A nanobody against a bacterial thioredoxin-like protein

The surface covered by this nanobody consisted of a hydrophobic helix face, the loops around it and a small piece of strand. The helix offered leucine, isoleucine and valine side chains, with two acidic residues just ahead of it. The loop after it offered a methionine, two hydroxyl groups and a stretch of backbone. This surface belonged to the target, a bacterial thioredoxin-like fold domain-containing protein.

Target sequence: MQIKVIGTGCDKCDKLYGNTQEALTELGIEAQLEKVEDLLEIVKLGVMTSPSLMIDGKLVVSGQVVSKDKIKKLLRP

Starting nanobody sequence: QVQLQESGGGLVQAGGSLRLSCAVSGIDSEIDFYYWYRQAPGKQRELVAIIDSYSKAEYADSAKGRFTISRDNTKNTVYLQMDNLKPEDTAVYYCNAAIGGRQYWGQGTQVTVSS

Predicted structure:
């Protein structure tokens, strides 16, 4: 499972990253969690909102910070 | 309705400078990103520069060191300062803004650099 938190080092981006990390820990999920801050890479990913959360290439959170509990739901099909 | 109005293009000799402006109107959301693209005759449109809502900027290799993107959030306006212009910079330059998960395009402004 590859997870990308997308955004340019902002407070919202950091909060989304921390919430994602906590959700993974509480579910016991081993995943590659990456923070994507390079704007050219963000363009290549086709992401037009910041912060954003991408799970296995699918954009699941767009332009907002969501809670750890909501991220847990997004991680469970 | 969202409108993007570019200005500042024109004819300039090689080594010269131009400053492009793009004003955005008709919005009800914050602008996440501004982009400058360009398209030369017979070529595909290419990204020149991007700037985020915190004024962090990145540039295509062809623009690094010569072009500077900036934004004025109080005016909803993005700029492209183009210095040391070369004939290969000749293109139509397009402003683009990402607003509410959608992209909006300007009509383009012609930049022509003579040798």
């Amino acid at each position: 499972m590859q997870i990308k938190v997308i955004g340019t080092g902002c407070d919202k981006c950091d909060k989304l990253y921390g919430n994602t990390q906590e959700a993974l820990t509480e579910l016991g999920i081993e995943a590659q969690l990456e923070k994507v801050e390079d704007l050219l890479e963000i363009v290549k990913l086709g992401v037009m909102t910041s912060p954003s959360l991408m799970i296995d290439g699918k954009l699941v959170v767009s332009g907002q910070v969501v809670s750890k509990d909501k991220i847990k739901k997004l991680l469970r099909p | 309705q969202v409108q993007l109005q570019e200005s500042g293009g024109g004819l300039v000799q090689a080594g010269g400078s131009l400053r492009l402006s793009c004003a955005v109107s008709g919005i009800d959301s914050e602008i996440d990103f501004y982009y400058w693209y360009r398209q030369a005759p017979g070529k595909q449109r290419e990204l020149v520069a991007i700037i985020d809502s915190y004024s962090k900027a990145e540039y295509a290799d062809s623009a690094k060191g010569r072009f500077t993107i900036s934004r004025d959030n109080t005016k909803n306006t993005v700029y492209l300062q183009m210095d040391n212009l070369k004939p290969e910079d000749t293109a139509v330059y397009y402003c683009n803004a990402a607003i509410g998960g959608r992209q909006y395009w300007g009509q383009g402004t012609q930049v022509t650099v003579s040798s």

Residues are numbered sequentially along each chain, without an antibody numbering scheme. All structures and binding outcomes described here came from computation, and none was measured. At each step a script applied a few mutations to the working design, the best nanobody found up to that point.

The first step put glutamine in place of Gly101 and proline in place of Gln103, both in the nanobody's third binding loop, CDR3. Computed binding went up, and both mutations entered the working design. The glycine had only grazed target Met48 and Thr49. The glutamine hydrogen-bonded to the target at Thr49 and the backbone of Gly46 and Met48, and rested against its Val47, Met48 and Leu59. Proline preserved the contact with target Met48. An amide can both donate and accept hydrogen bonds, which suits exposed backbone, although the two mutations were not tested separately.

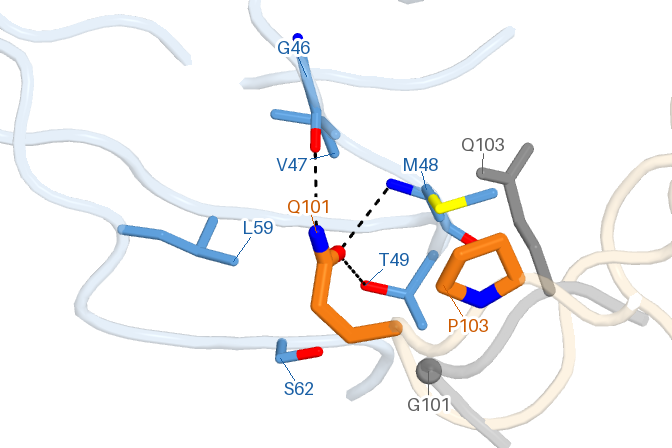
Glutamine at 101 and proline at 103 beside the target loop from Gly46 to Thr49, with old side chains gray, new ones orange and target residues blue. Only one of the repeated predictions is pictured each time, with dashes for its possible hydrogen bonds; the text follows the consensus of the predictions, so the two can differ.

The second step tried valine in place of Asp32 in CDR1 and lysine in place of Glu58 in CDR2. The variant was a far poorer predicted binder and was dropped. Glu58 had sat near the like charge of target Asp38, and lysine turned this into a salt bridge, while valine stayed against target Thr49. However, the nanobody's Lys56 and Gln101 lost hydrogen bonds to the target backbone at Glu37 and Gly46, respectively. These losses may have counted, though Gln101 also gained a bond to target Ser62.

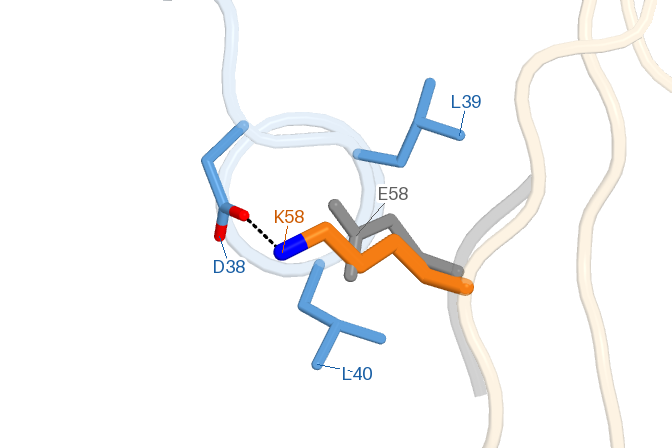
Lysine in place of Glu58, near target Asp38, Leu39 and Leu40.

In the third step, lysine in place of Glu58 came with serine in place of neighboring Ala57 and glutamate in place of Gly100 in CDR3. Computed binding went down sharply, leaving the working design as it was. The salt bridge formed again, but serine hardly reached target Leu39 and glutamate found no lasting partner. Hydrogen bonds to the target backbone were again lost, from Lys56 to target Glu37 and from Gln101 to target Met48, so a loosened hold by CDR3 was one possible cause.

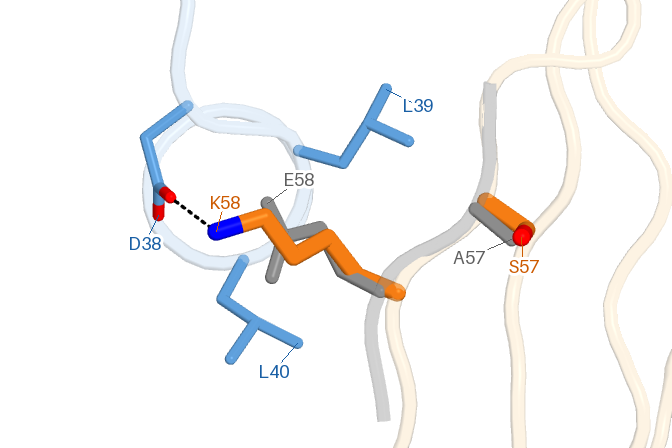
Lysine at 58 and serine at 57, with target Asp38, Leu39 and Leu40.

The fourth step introduced tyrosine in place of both Asp32 and Phe33 in CDR1, and tryptophan in place of Tyr59 in CDR2. The result was inferior by the score and was not kept. Position 32 shifted from target Thr49 to Ser50, while the ring at 33 held on to target Leu39, Met48 and Thr49 and traded Ser50 for Ile42. Position 59 remained at the fringe, by target Leu40. These modest rearrangements did not clearly explain the decline.

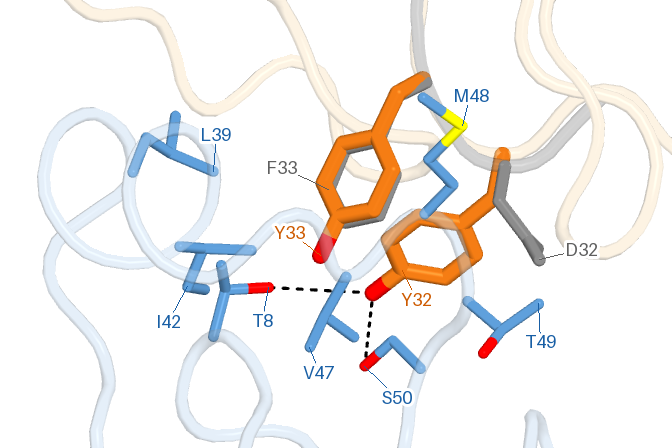
Tyrosines at 32 and 33, with target residues including Leu39, Ile42, Met48, Thr49 and Ser50.

Next came glutamine in place of Tyr35 in CDR1, with leucine in place of Asn96 and alanine in place of Gly100 in CDR3. Computed binding went down steeply, and all three were discarded. Tyr35 had lain against target Val43 and Met48, whereas the other two residues had made only glancing contact. The variant could not be placed reliably on the target, so its contacts were unknown. Removing a ring from that hydrophobic patch was a plausible cause.

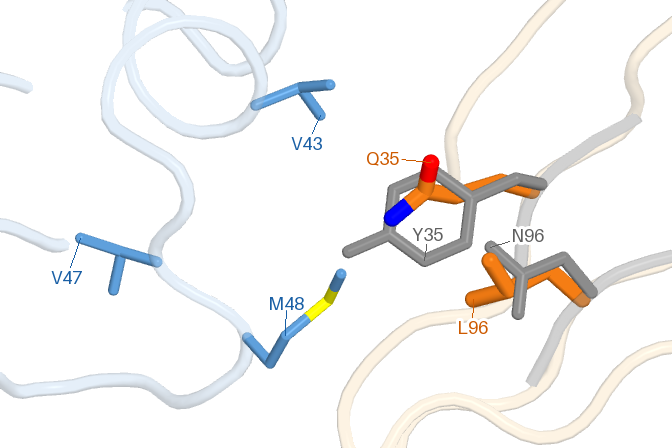
Glutamine at 35 and leucine at 96, with target Val43, Val47 and Met48.

The sixth step put phenylalanine in place of both Asp32 and Tyr35, and isoleucine in place of Pro103. This made a much poorer predicted binder, which was set aside. The original residues had together covered target Val43, Met48 and Thr49, and no dependable arrangement emerged for their replacements. Adding hydrophobic side chains was apparently not enough to match a hydrophobic surface.

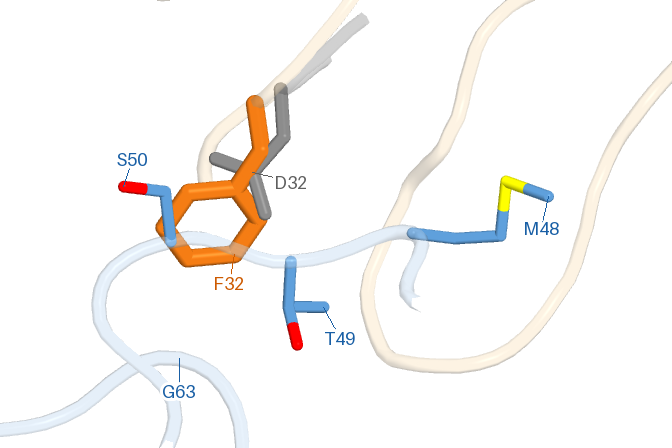
Phenylalanine in place of Asp32, near target Met48, Thr49 and Ser50.

The seventh step combined lysine in place of Glu58 with two CDR3 mutations, glycine in place of Ala98 and glutamate in place of Gly100. It was superior by the score and became the working design. Lys58 paired with target Asp38 and still lay along target Leu39 and Leu40. Gly98 gave up most of alanine's contact with target Met48, and Glu100 only skimmed target Thr49. In CDR1, Asp32 gained a hydrogen bond to the backbone of target Ser50, and Phe33 reached target Ile42.

This variant differed from that of the third step only at positions 57 and 98, suggesting that the smaller residue at 98 may have let the loops settle differently. The bond from Lys56 to target Glu37 disappeared here too, so its loss alone was unlikely to explain the earlier declines.

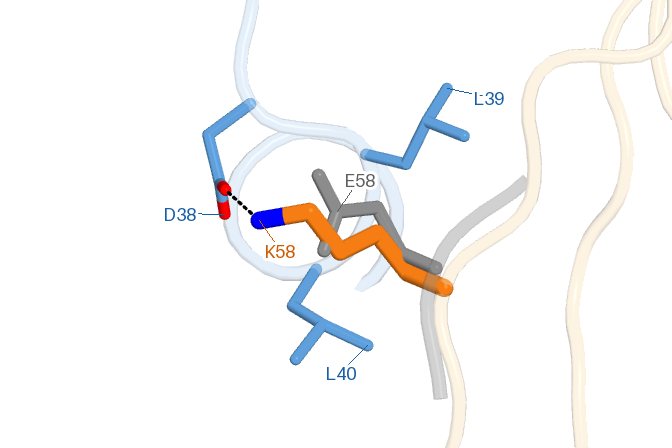
Lysine at 58 alongside target Asp38, Leu39 and Leu40.

The eighth step stayed within CDR3, with tyrosine in place of Gly98, asparagine in place of Gln101 and valine in place of Pro103. Computed binding went far down, and the mutations were rejected. All three positions had faced target Met48, and the new complex was too uncertain to interpret. Tyrosine may have crowded the methionine, and asparagine, one carbon shorter than glutamine, may have fallen short of the target backbone.

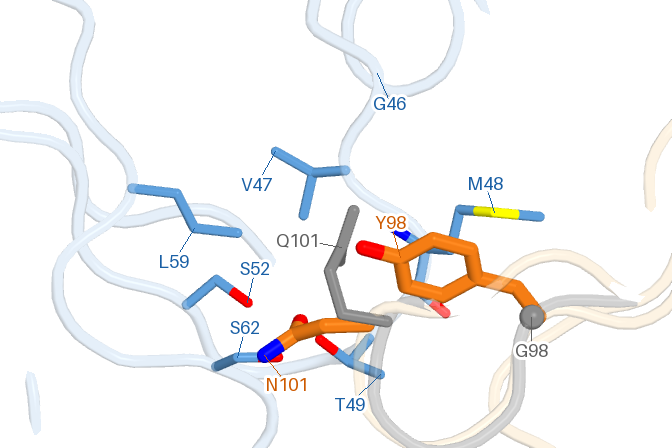
Asparagine at 101 and tyrosine at 98, overlaid on the earlier design's pose beside target Gly46 to Thr49.

Phenylalanine in place of both Ile50 in CDR2 and Pro103 in CDR3 made up the ninth step. The variant was greatly inferior by the score and went no further. Isoleucine had touched target Leu39, and proline target Met48. The rings may have been too large for those spaces, but there was no trustworthy structure in which to check.

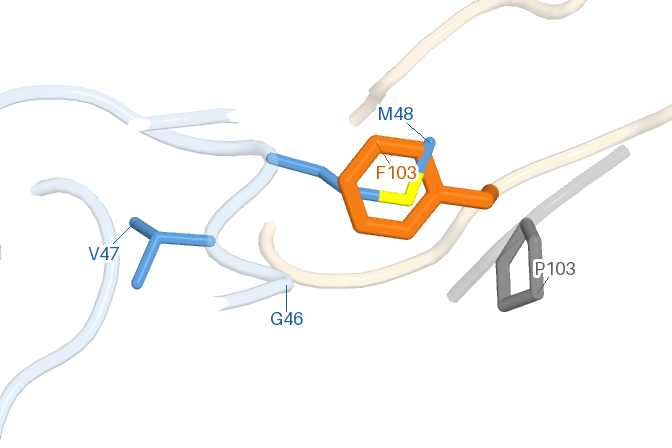
Phenylalanine at 103, superimposed on the earlier design's pose near target Gly46, Val47 and Met48.

The tenth step placed threonine in place of Tyr35 and phenylalanine in place of Tyr54 in CDR2. Computed binding went down heavily, and both tyrosines were retained. Tyr35 had covered target Val43 and Met48, and Tyr54 had met target Cys10. The variant's position on the target was unresolved, as with both earlier replacements of Tyr35, which pointed toward that residue without isolating it.

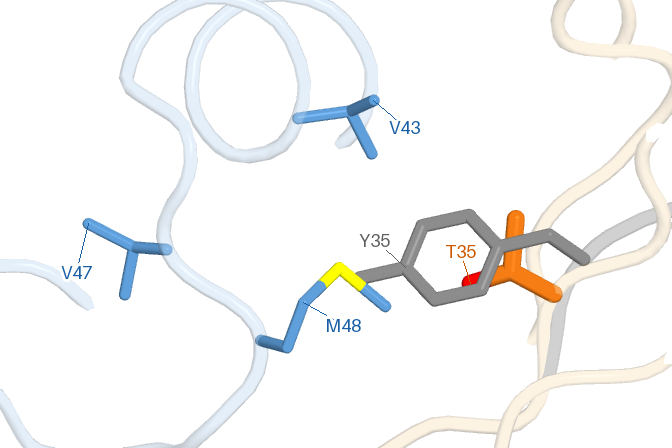
Threonine in place of Tyr35, with target Val43, Val47 and Met48.

The eleventh step tried serine in place of Asp52 and arginine in place of Lys58, both in CDR2. Computed binding was essentially unchanged, and the working design stood. Serine lost aspartate's hydrogen bond to target Thr8 but still touched it and also met target Leu39. Arginine reproduced lysine's salt bridge and its contacts with the two target leucines, so either long, positive side chain appeared to suit the site.

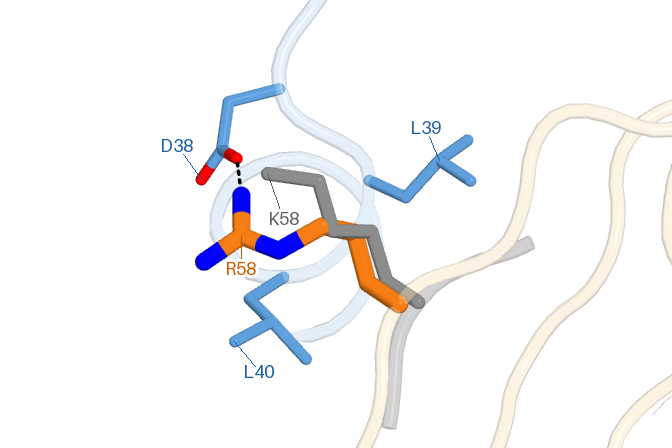
Arginine in place of Lys58, near target Asp38, Leu39 and Leu40.

The twelfth step touched all three loops, with leucine in place of Tyr34, arginine in place of Lys56 and leucine in place of Gln101. It yielded a far poorer predicted binder and was not adopted. Position 34 had no stable target contact in either form. Arg56 bonded to the backbone of target Thr8, while Asp52 lost its own bond to that residue. Leu101 touched only target Ser62, and its side chain could make none of glutamine's hydrogen bonds, probably the greatest cost.

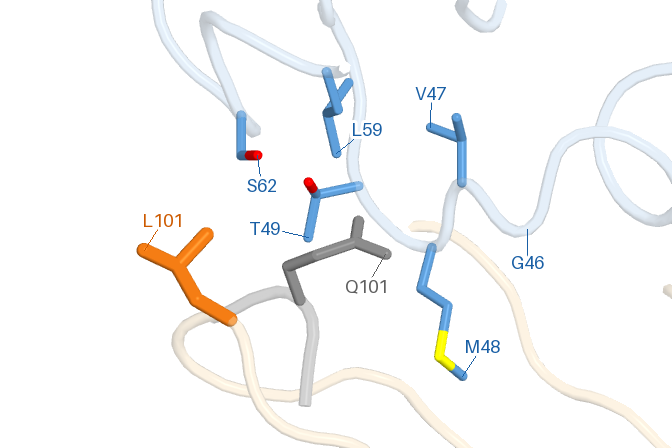
Leucine in place of Gln101, with target Gly46 to Thr49, Leu59 and Ser62.

Lysine in place of Asp32, methionine in place of Ile50 and valine in place of Ala57 followed. Computed binding went down by a wide margin, and none was kept. Asp32 had bonded to the backbone of target Ser50, Ile50 had rested on target Leu39, and Ala57 had just brushed the same leucine. Charge reversal at 32 could have broken that bond, but the modelling gave no credible complex to confirm this.

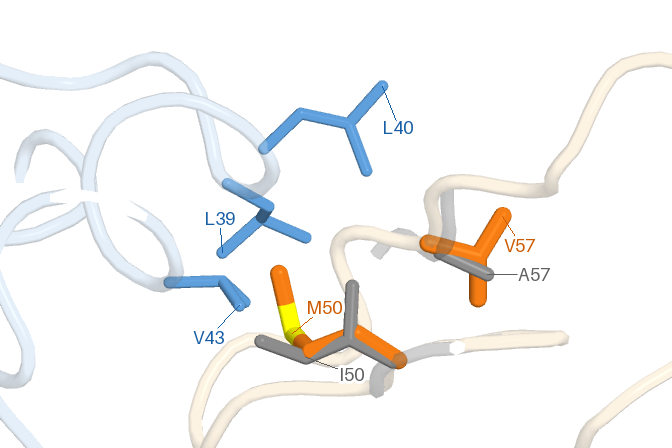
Methionine at 50 and valine at 57, laid onto the earlier design's pose by target Leu39, Leu40 and Val43.

The fourteenth step rewrote CDR1 with glycine in place of Asp32, histidine in place of Phe33 and arginine in place of Tyr35. The variant was far inferior by the score and was abandoned. Histidine made hydrogen bonds with target Met48 and Ser50, and arginine with the backbone of target Val47. Yet glycine lost aspartate's bond, position 33 left target Leu39 and Ile42, framework Leu47 parted from target Val43, and the Lys58 salt bridge opened. New polar contacts on the target's loop apparently did not repay a weaker hold on its helix.

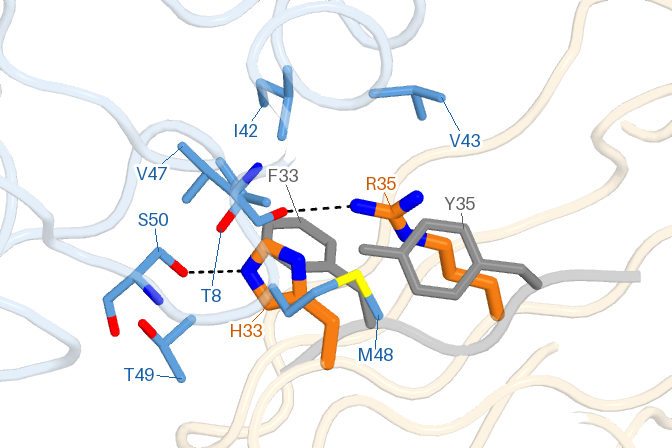
Histidine at 33 and arginine at 35, with target residues including Ile42, Val43 and Val47 to Ser50.

The fifteenth step used lysine in place of Phe33, histidine in place of Ile50 and alanine in place of Gly98. Computed binding went down drastically, so the working design was unaltered. Phe33 and Ile50 had both covered target Leu39, and Gly98 had lain at the edge of target Met48. No reliable placement was found, perhaps because charged or polar groups are poor partners for a hydrophobic helix face.

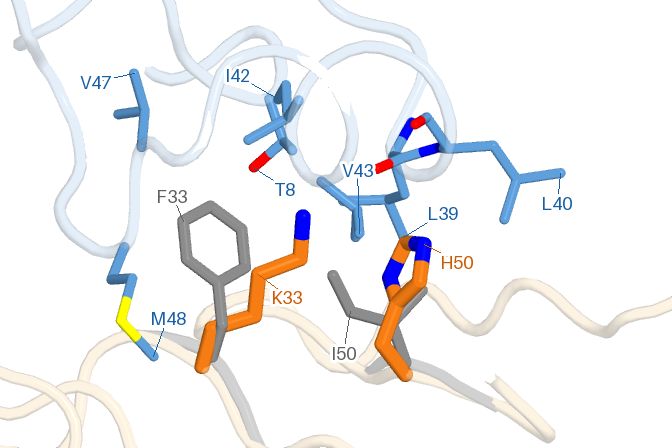
Lysine at 33 and histidine at 50, overlaid on the earlier design's pose near target Leu39, Ile42, Val43 and Met48.

The sixteenth step brought methionine in place of Tyr34, serine in place of Ala57 and leucine in place of Asn96. This was a better predicted binder, and all three joined the working design. Position 34 still had no steady partner on the target, and position 57 remained marginal to target Leu39. Leu96 settled against target Met48, which asparagine had scarcely reached. That nonpolar pairing was the visible change, though the other mutations may have acted indirectly. Ser57 and Leu96 had each appeared in a rejected variant, a reminder that a combination's outcome need not apply to each member.

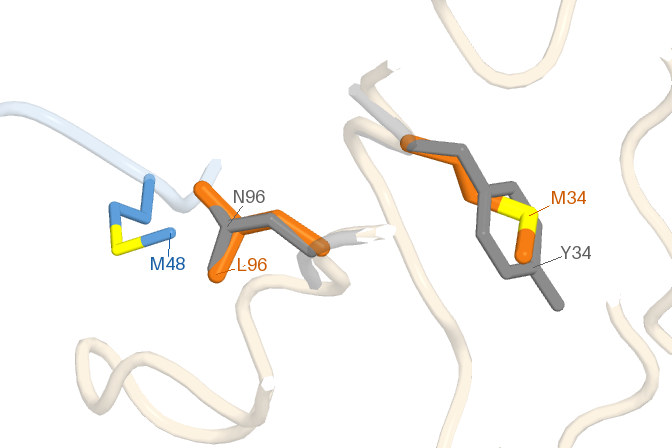
Leucine at 96 and methionine at 34, with target Met48.

The seventeenth step tested asparagine in place of Tyr35, tyrosine in place of Lys58 and leucine in place of Gly98. Computed binding went down severely, and the set was discarded. The mutations removed the ring that had covered target Val43 and the charge that had paired with target Asp38, and added bulk beside target Met48. Any of these could have mattered, and the predicted complex was too doubtful to distinguish them.

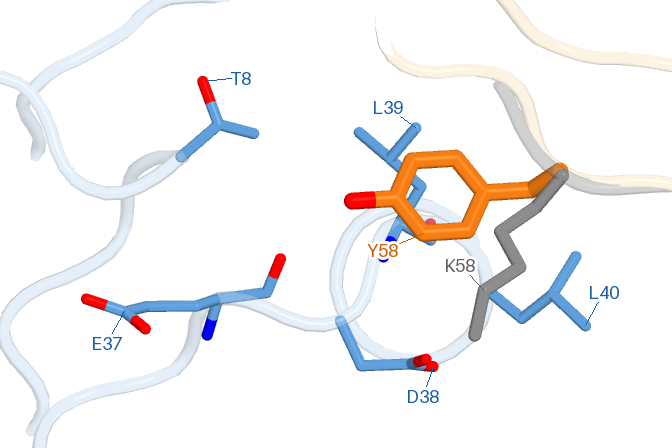
Tyrosine at 58, superimposed on the earlier design's pose near target Thr8 and Glu37 to Leu40.

The eighteenth step put arginine in place of Lys56, alanine in place of Gly98 and glycine in place of Gln101. The result was a much poorer predicted binder and was not retained. Arginine bonded to the backbone of target Thr8 and alanine touched target Met48, but glycine surrendered glutamine's hydrogen bonds. Asp32 and Phe33 also withdrew from target Ser50, suggesting that CDR1 and CDR3 depended on each other to hold this loop.

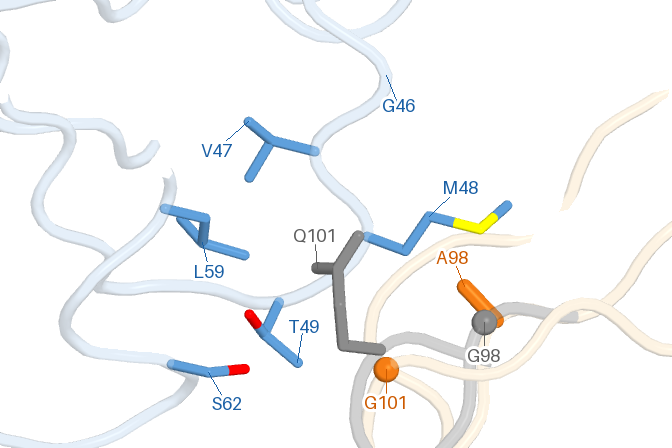
Glycine at 101 and alanine at 98, with target Gly46 to Thr49, Leu59 and Ser62.

The best design overall was the one from the sixteenth step, a far better predicted binder than the start, with a confidently modelled interface. It carried Gln101 and Pro103 from the first step, Lys58, Gly98 and Glu100 from the seventh, and Met34, Ser57 and Leu96 from the sixteenth.

Final nanobody sequence: QVQLQESGGGLVQAGGSLRLSCAVSGIDSEIDFMYWYRQAPGKQRELVAIIDSYSKSKYADSAKGRFTISRDNTKNTVYLQMDNLKPEDTAVYYCLAGIEQRPYWGQGTQVTVSS

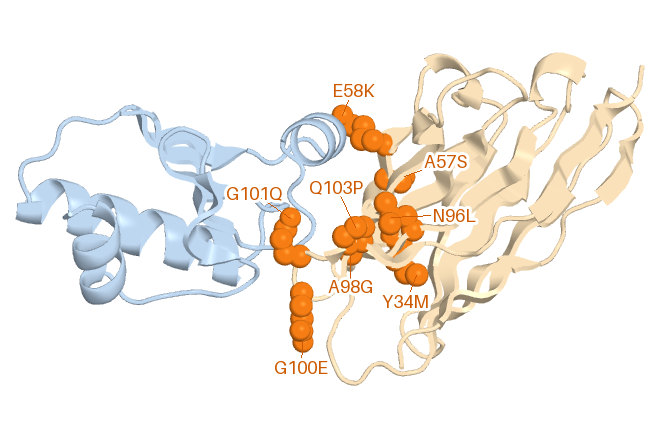
The whole final complex, with the target pale blue, the nanobody pale orange and side chains that differ from the start as orange spheres.

The predictions favored a binder that covered the target's helix face and Met48 with aromatic and aliphatic side chains: Phe33 and Tyr35, supported by Leu47, Ile50, Leu96 and Pro103. Along the target loop from Gly46 to Ser50, they favored hydrogen-bonding partners for the backbone, supplied by Gln101 and Asp32, with glycine at nearby position 98. Opposite target Asp38, a long positive side chain at 58 fitted, although its salt bridge did not guarantee a gain. At the edge, the nanobody's Asp52 and Tyr54 met target Thr8 and Cys10. The predictions disfavored combinations that replaced Tyr35, Gln101 or Asp32, put polar groups at 33 or 50, or added bulk at 50, 98 or 103, though each of these was tested only alongside other mutations.